# A nanobody against a mycobacterial glycosyltransferase-like domain

A histidine stood out on the helix at this binding site, a polar ring among largely hydrophobic neighbours. It belonged to our target, a glycosyltransferase subfamily 4-like N-terminal domain-containing protein from Mycobacteriaceae.

The target sequence: MRVAIVAESFLPNVNGVSNSVLRILEHLRRTGHEALVIAPDNPPGEPRADRLHDGVRVHRVPARMFPR

The starting nanobody: QVQLQESGGGLVQAGGSLTLSCAVSGLISSINAVGWFRQAPGKEREFVAAINLGVRILYYTDSVKGRFTISRDNAKNTVFLQMNSLKPEDTAVYYCAALTSDDLGGVLDAKGYDYWGQGTQVTVSS

Backbone model:
Amino acid sequence: MRVAIVAESFLPNVNGVSNSVLRILEHLRRTGHEALVIAPDNPPGEPRADRLHDGVRVHRVPARMFPR
Amino acid sequence: QVQLQESGGGLVQAGGSLTLSCAVSGLISSINAVGWFRQAPGKEREFVAAINLGVRILYYTDSVKGRFTISRDNAKNTVFLQMNSLKPEDTAVYYCAALTSDDLGGVLDAKGYDYWGQGTQVTVSS
């Protein structure tokens, strides 16, 4: 199955959310599912965040898409 | 013990919108995720979307990505599925379910969910 995972935080930030997404991706890989991660990019003025993680596409969106 | 009650189903024309609600009651502190599944006649129950209640992580099957949005209202213990751009192939009975396991990898698998609502019919006419 193909699944989109939407998270307010992902690498390079390391926190409870990004760690949870990493554990979910490992489970999906073990069970034969494909994933797309949708997560914020780095703040303006910083290098762009990676769009690929361990073979998984990461679609970066502006951080404002995840209001606090 | 957890109880779930879906509402908001109905008949809608293709291209239309519906909002499903899942009211959650009982031992809510035991719930790690709420998922939506659907079952069309003659088909197996399939995953649609889920929300992690601890951290803000949302999950969508590829066929509903960009059309459906899962959300929650913490004050009312309610989870919503906003369904836009509906197609005839979205016709099904929609179920909400609660996952109490701390293994979030099971969020996509119906067998991982411990409590289920009774279902609400969504019918999309062409």

Numbering ran sequentially along each chain, with no antibody scheme. Every structure and every effect on binding was computed, and none was measured.

At the start, binder Leu58, Tyr60 and Asp62 made backbone hydrogen bonds to Val6, Ala4 and Arg2 of a target strand. Binder Val55, Ile57 and Tyr59, in CDR2, leaned against the target helix. From CDR3, Leu108 nestled among target Met1, Val3, Leu28 and His33, while the binder's Gly105 backbone hydrogen-bonded to our histidine, His27. Each design made one substitution in the template, meaning the best design so far.

## 1. Y59F

By the model's reckoning, Y59F gave a stronger binder than the starting nanobody, and it became the template. Stripped of its hydroxyl, the ring still lay against target Ile5 and Ile24, nonpolar neighbours that presumably suited phenylalanine better. Elsewhere, binder Asp103 gained a hydrogen bond to target His27, and binder Lys65 and Leu104 reached target Leu36 and Ile24, respectively.

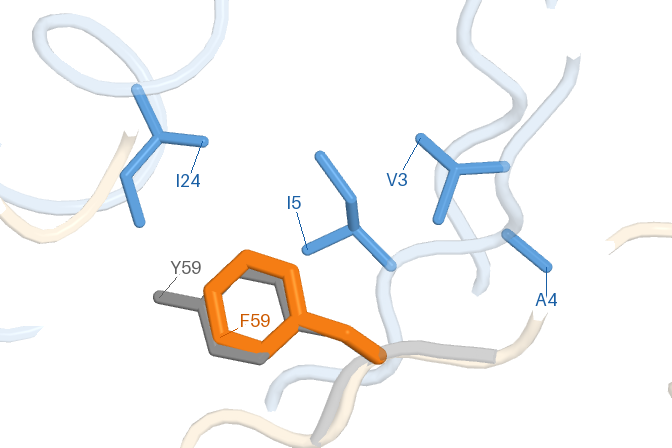
Y59F, with the old side chain gray, the new one orange, and target Val3, Ala4, Ile5 and Ile24 blue. Throughout, dashed lines are the polar contacts of just the one model drawn; only those that persist from model to model count as bonds in the text.

## 2. F59L

The F59L variant was predicted to bind less avidly than the template. Leucine kept target Ile5 but traded Ile24 for Val3, suggesting that it no longer spanned strand and helix. Binder Asp62 gained a salt bridge to target Arg2, while binder Asp103 lost its bond to target His27.

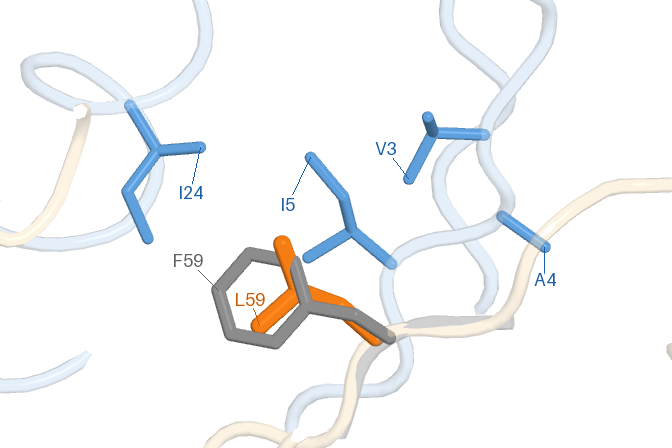
F59L beside target Val3, Ala4, Ile5 and Ile24.

## 3. R56H

The predicted affinity with R56H roughly equalled the template's, and a tie left the template unchanged. This CDR2 arginine had only grazed target Val6, Ala7, Glu8 and Pro67, and histidine grazed Val6 alone. There was apparently little to lose.

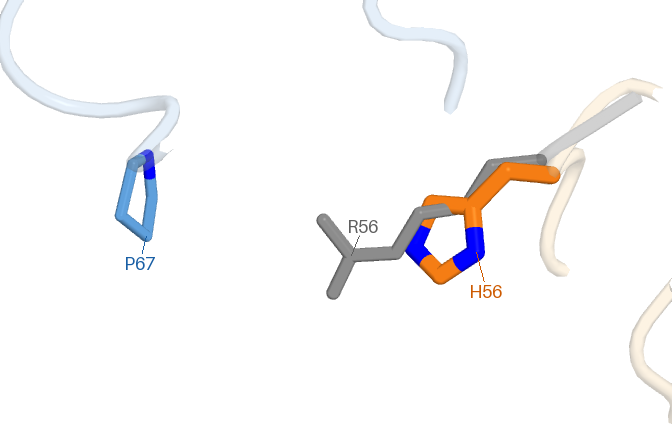
R56H near target Pro67.

## 4. F59M

The model rated F59M about as good a binder as the template, so Phe59 stayed. Methionine reached both target Ile5 and Ile24, as the ring had. A long, flexible hydrophobic chain could evidently stand in for an aromatic one.

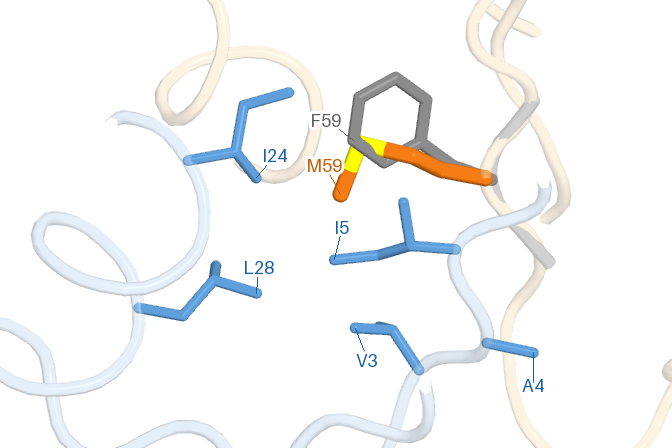
F59M among target Val3, Ile5, Ile24 and Leu28.

## 5. L58Y

The L58Y variant was expected to bind about as well as the template and was set aside. Tyrosine preserved the backbone hydrogen bond to target Val6 and still rested against that residue. The main chain probably mattered more here than side-chain shape.

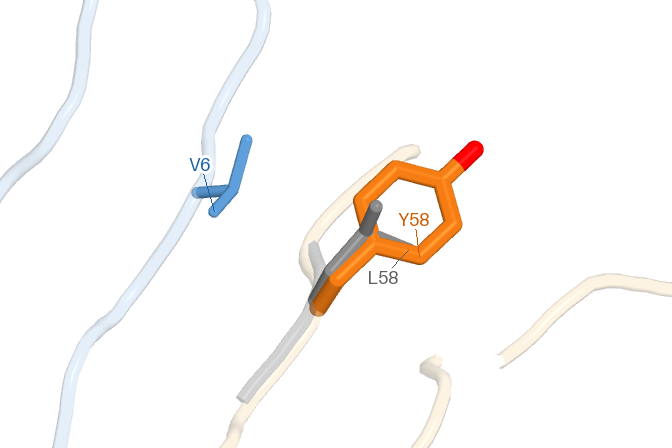
L58Y against target Val6.

## 6. L108R

The computed affinity with L108R trailed the template's by a wide margin. The nanobody could no longer be placed reliably, leaving us no new contacts to read. Leucine had occupied the largely nonpolar hollow of target Met1, Val3, Leu28 and His33, where burying a long, charged chain would plausibly be costly.

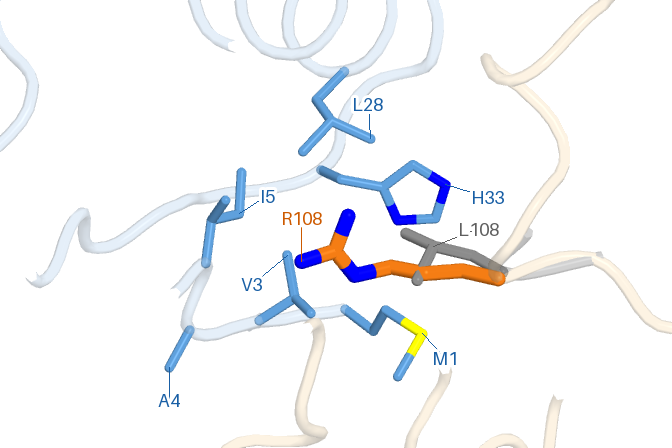
L108R laid onto the template's pose, with target Met1, Val3, Leu28 and His33.

## 7. V55I

In the model's estimate, V55I bound about as well as the template, which kept its valine. That valine sat against Val17 near the start of the target helix, whereas isoleucine only brushed target Gly16, Val17 and Ser20. The extra carbon seemed to buy no closer fit.

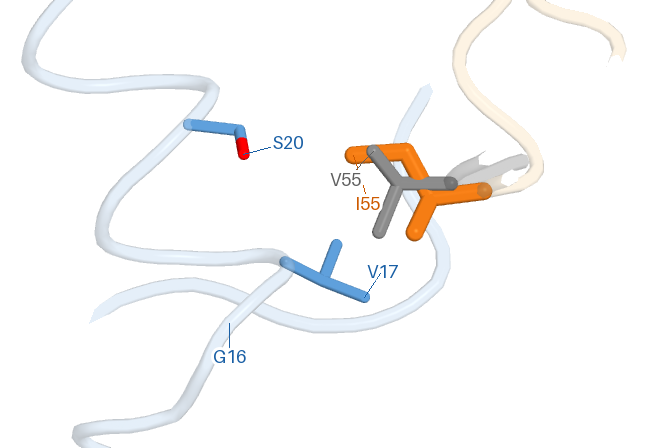
V55I beside target Gly16, Val17 and Ser20.

## 8. R56L

R56L was predicted to bind about as avidly as the template and was not kept. Leucine skimmed target Val6, Ala7 and Glu8, losing arginine's faint contact with Pro67. The positive charge appeared dispensable in this template.

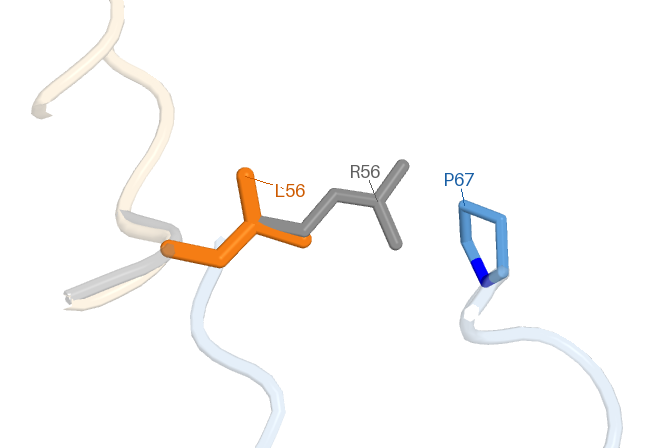
R56L near target Pro67.

## 9. F59N

The affinity predicted for F59N fell far below the template's. Asparagine held target Ile5 but let go of Ile24. Binder Ile57 lost that helix residue too, and binder Asp103 lost its hydrogen bond. A short, polar amide was probably a poor filler between hydrophobic strand and helix surfaces.

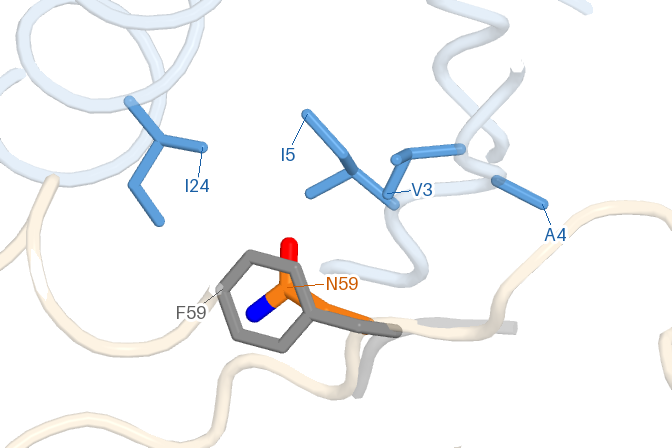
F59N beside target Val3, Ala4, Ile5 and Ile24.

## 10. L108F

The model judged L108F a weaker binder than the template. The ring kept target Met1, Val3 and Leu28 but exchanged His33 for Ile24, and binder Asp103 parted from target His27. Hydrophobicity alone seemed insufficient, perhaps because the ring was too bulky for the hollow.

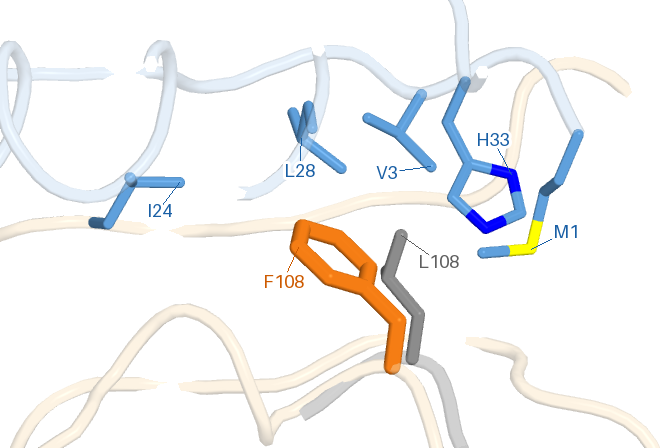
L108F among target Met1, Val3, Ile24, Leu28 and His33.

## 11. L108T

The L108T variant was expected to bind about as well as the template, so Leu108 remained. Threonine retained target Met1 and Val3 while giving up Leu28 and His33. Underfilling this hollow was apparently easier to tolerate than crowding it.

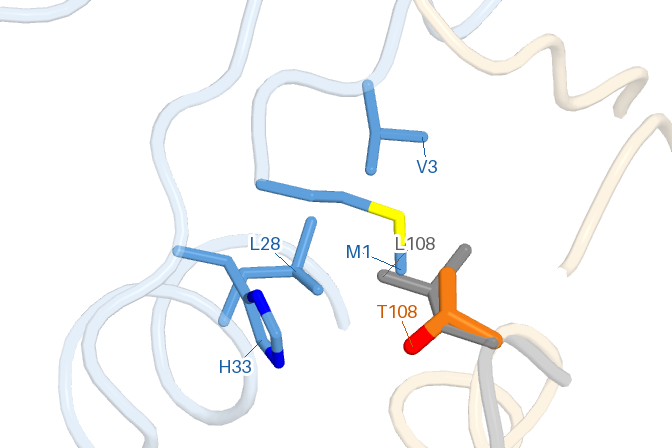
L108T among target Met1, Val3, Leu28 and His33.

## 12. I57N

The modelled affinity with I57N lagged far behind the template's. Isoleucine had pressed against Ser20, Val21 and Ile24 on the target helix. Asparagine made only glancing contacts, none with Ile24, and probably paid for shedding water with little packing in return.

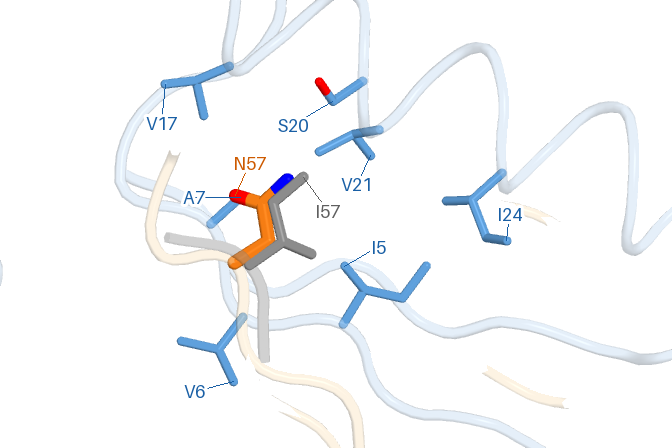
I57N facing target Ala7, Val17, Ser20, Val21 and Ile24.

## 13. I57F

By the model's reckoning, I57F was a far weaker binder than the template. Yet the ring kept isoleucine's partners and added target Ala7 and Val17, although binder Asp103 lost its hydrogen bond. These contacts did not explain so large a drop; the space may simply have been too tight for a ring.

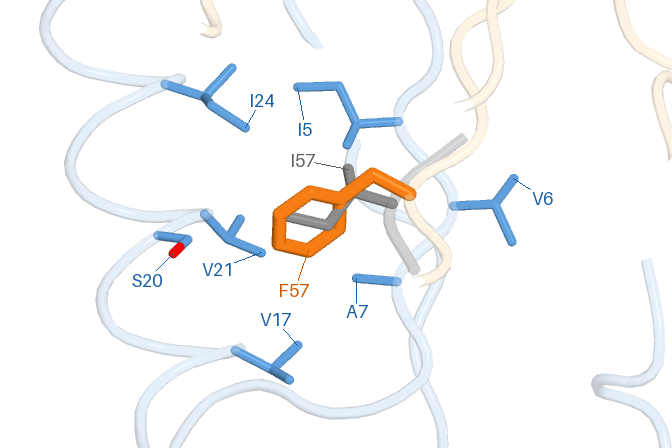
I57F facing target Ala7, Val17, Ser20, Val21 and Ile24.

## 14. L58P

The L58P variant was expected to bind far less avidly than the template, and no dependable bound arrangement emerged. Leucine's backbone had paired with target Val6. Proline lacks an amide hydrogen and restricts the main chain, so it probably disrupted that strand pairing.

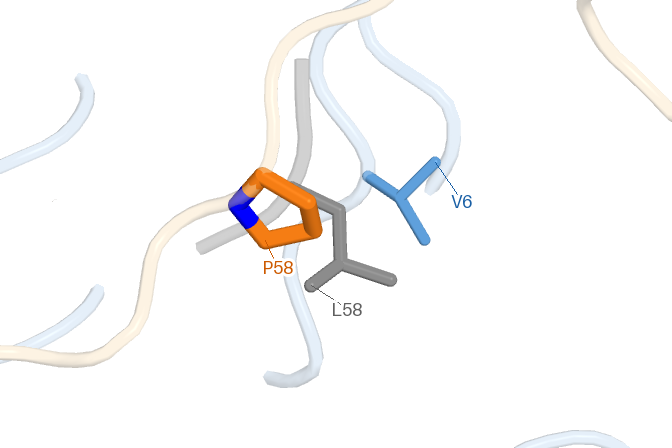
L58P with target Val6.

## 15. G105S

The computed affinity with G105S trailed the template's. This CDR3 glycine had only lightly touched target Ile24, His27 and Leu28 in the template. Serine settled against His27 and hydrogen-bonded to it through its backbone, but binder Asp103 lost its own bond there, and binder Ile57 lost target Ile24. The local gain may have unsettled the wider fit.

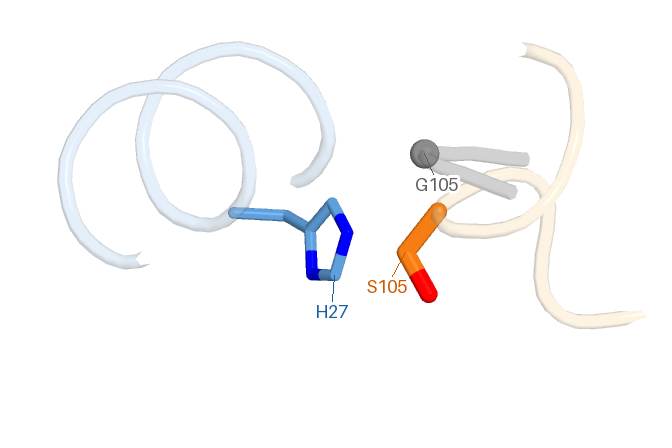
G105S beside target His27.

## 16. G106R

The model found G106R about as good a binder as the template, and glycine stayed. Old and new residues alike scarcely met target His27. The large, charged side chain could presumably remain in solvent.

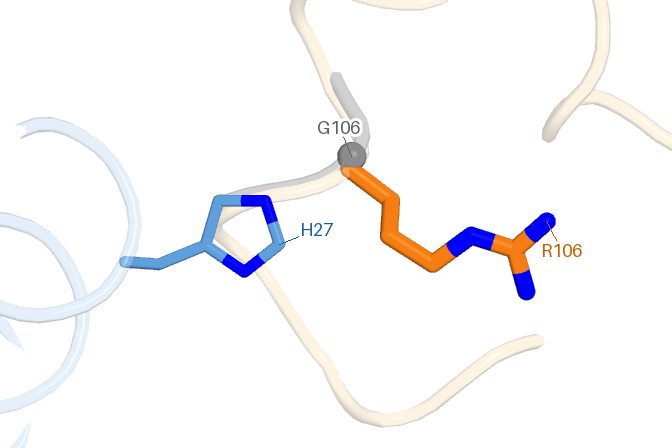
G106R near target His27.

## 17. G105A

G105A was predicted to bind about as well as the template and was not carried forward. Alanine rested on target His27, which glycine had only grazed, and binder Ile57 kept target Ile24. Binder Asp103 lost its hydrogen bond, and binder Leu108 lost target Leu28 and His33. New contacts from binder Phe59 to target Val3 and binder Leu104 to target Ser20 may have compensated.

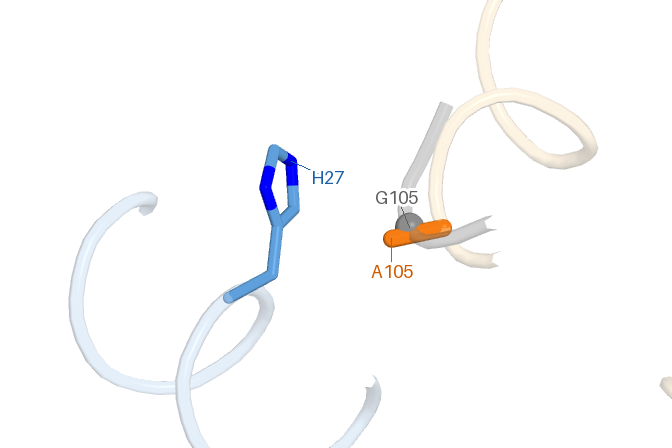
G105A beside target His27.

## 18. V55L

The predicted affinity conferred by V55L exceeded the template's, and this design became the new template. Leucine lay against target Val17, as valine had, while binder Ile57 and Lys65 lost target Ser20 and Leu36, respectively. The contacts left the gain unexplained. Leucine, branching farther from the backbone than valine or isoleucine, may have fitted more comfortably.

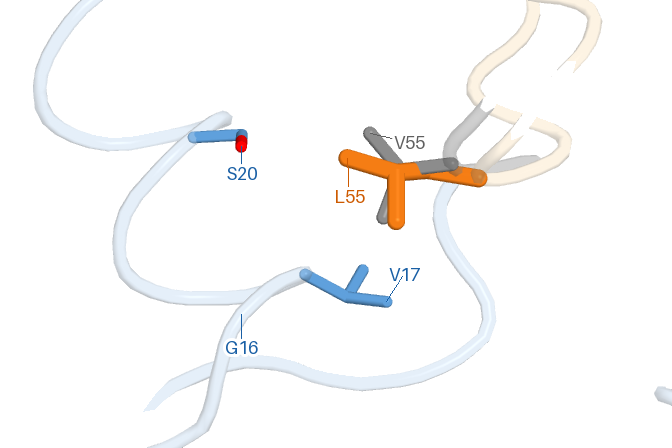
V55L beside target Gly16, Val17 and Ser20.

## 19. G105S

On the Leu55 template, the model again reckoned G105S a weaker binder. Serine once more replaced glycine's light touch with close contact and a backbone hydrogen bond to target His27. Binder Ile57, Asp103 and Leu108 lost target Ile24, His27 and His33, respectively, suggesting much the same trade as before.

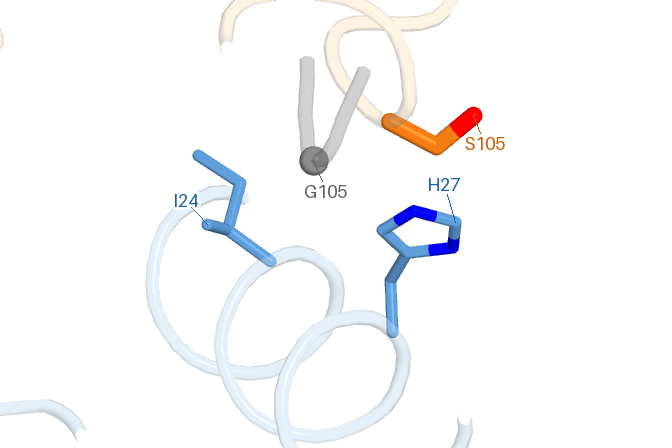
G105S with target Ile24 and His27.

## What this target wanted

The best design combined Y59F and V55L: QVQLQESGGGLVQAGGSLTLSCAVSGLISSINAVGWFRQAPGKEREFVAAINLGLRILFYTDSVKGRFTISRDNAKNTVFLQMNSLKPEDTAVYYCAALTSDDLGGVLDAKGYDYWGQGTQVTVSS

It was predicted to bind far better than the starting nanobody, with a confidently modelled interface. In that complex, binder Arg56 also formed a salt bridge with target Glu8 and a hydrogen bond to the backbone of target Pro67.

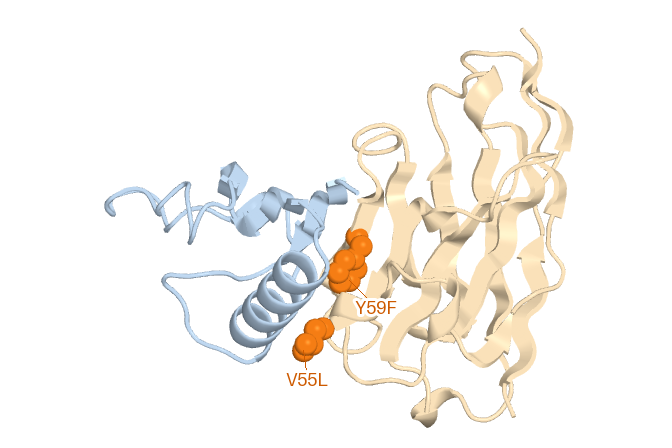
The final complex, with the target pale blue, the binder pale orange, and binder Leu55 and Phe59 side chains as orange spheres.

The predictions favored a binder that paired its backbone with the target strand through positions 58, 60 and 62, and set well-fitted hydrophobic side chains against the helix. That meant leucine at 55, isoleucine at 57, and phenylalanine or methionine at 59, spanning target Ile5 and Ile24. Binder position 58 accepted leucine or tyrosine, 108 leucine or the smaller threonine, and 105 glycine or alanine. Positions 56 and 106 tolerated the substitutions tried.

In the binder, the predictions argued most strongly against proline at 58, asparagine at 57 or 59, phenylalanine at 57 and arginine at 108. Leucine at 59, phenylalanine at 108 and serine at 105 were also disfavored. Added contacts alone were no guide: the predictions favored side chains whose shape and polarity suited the space.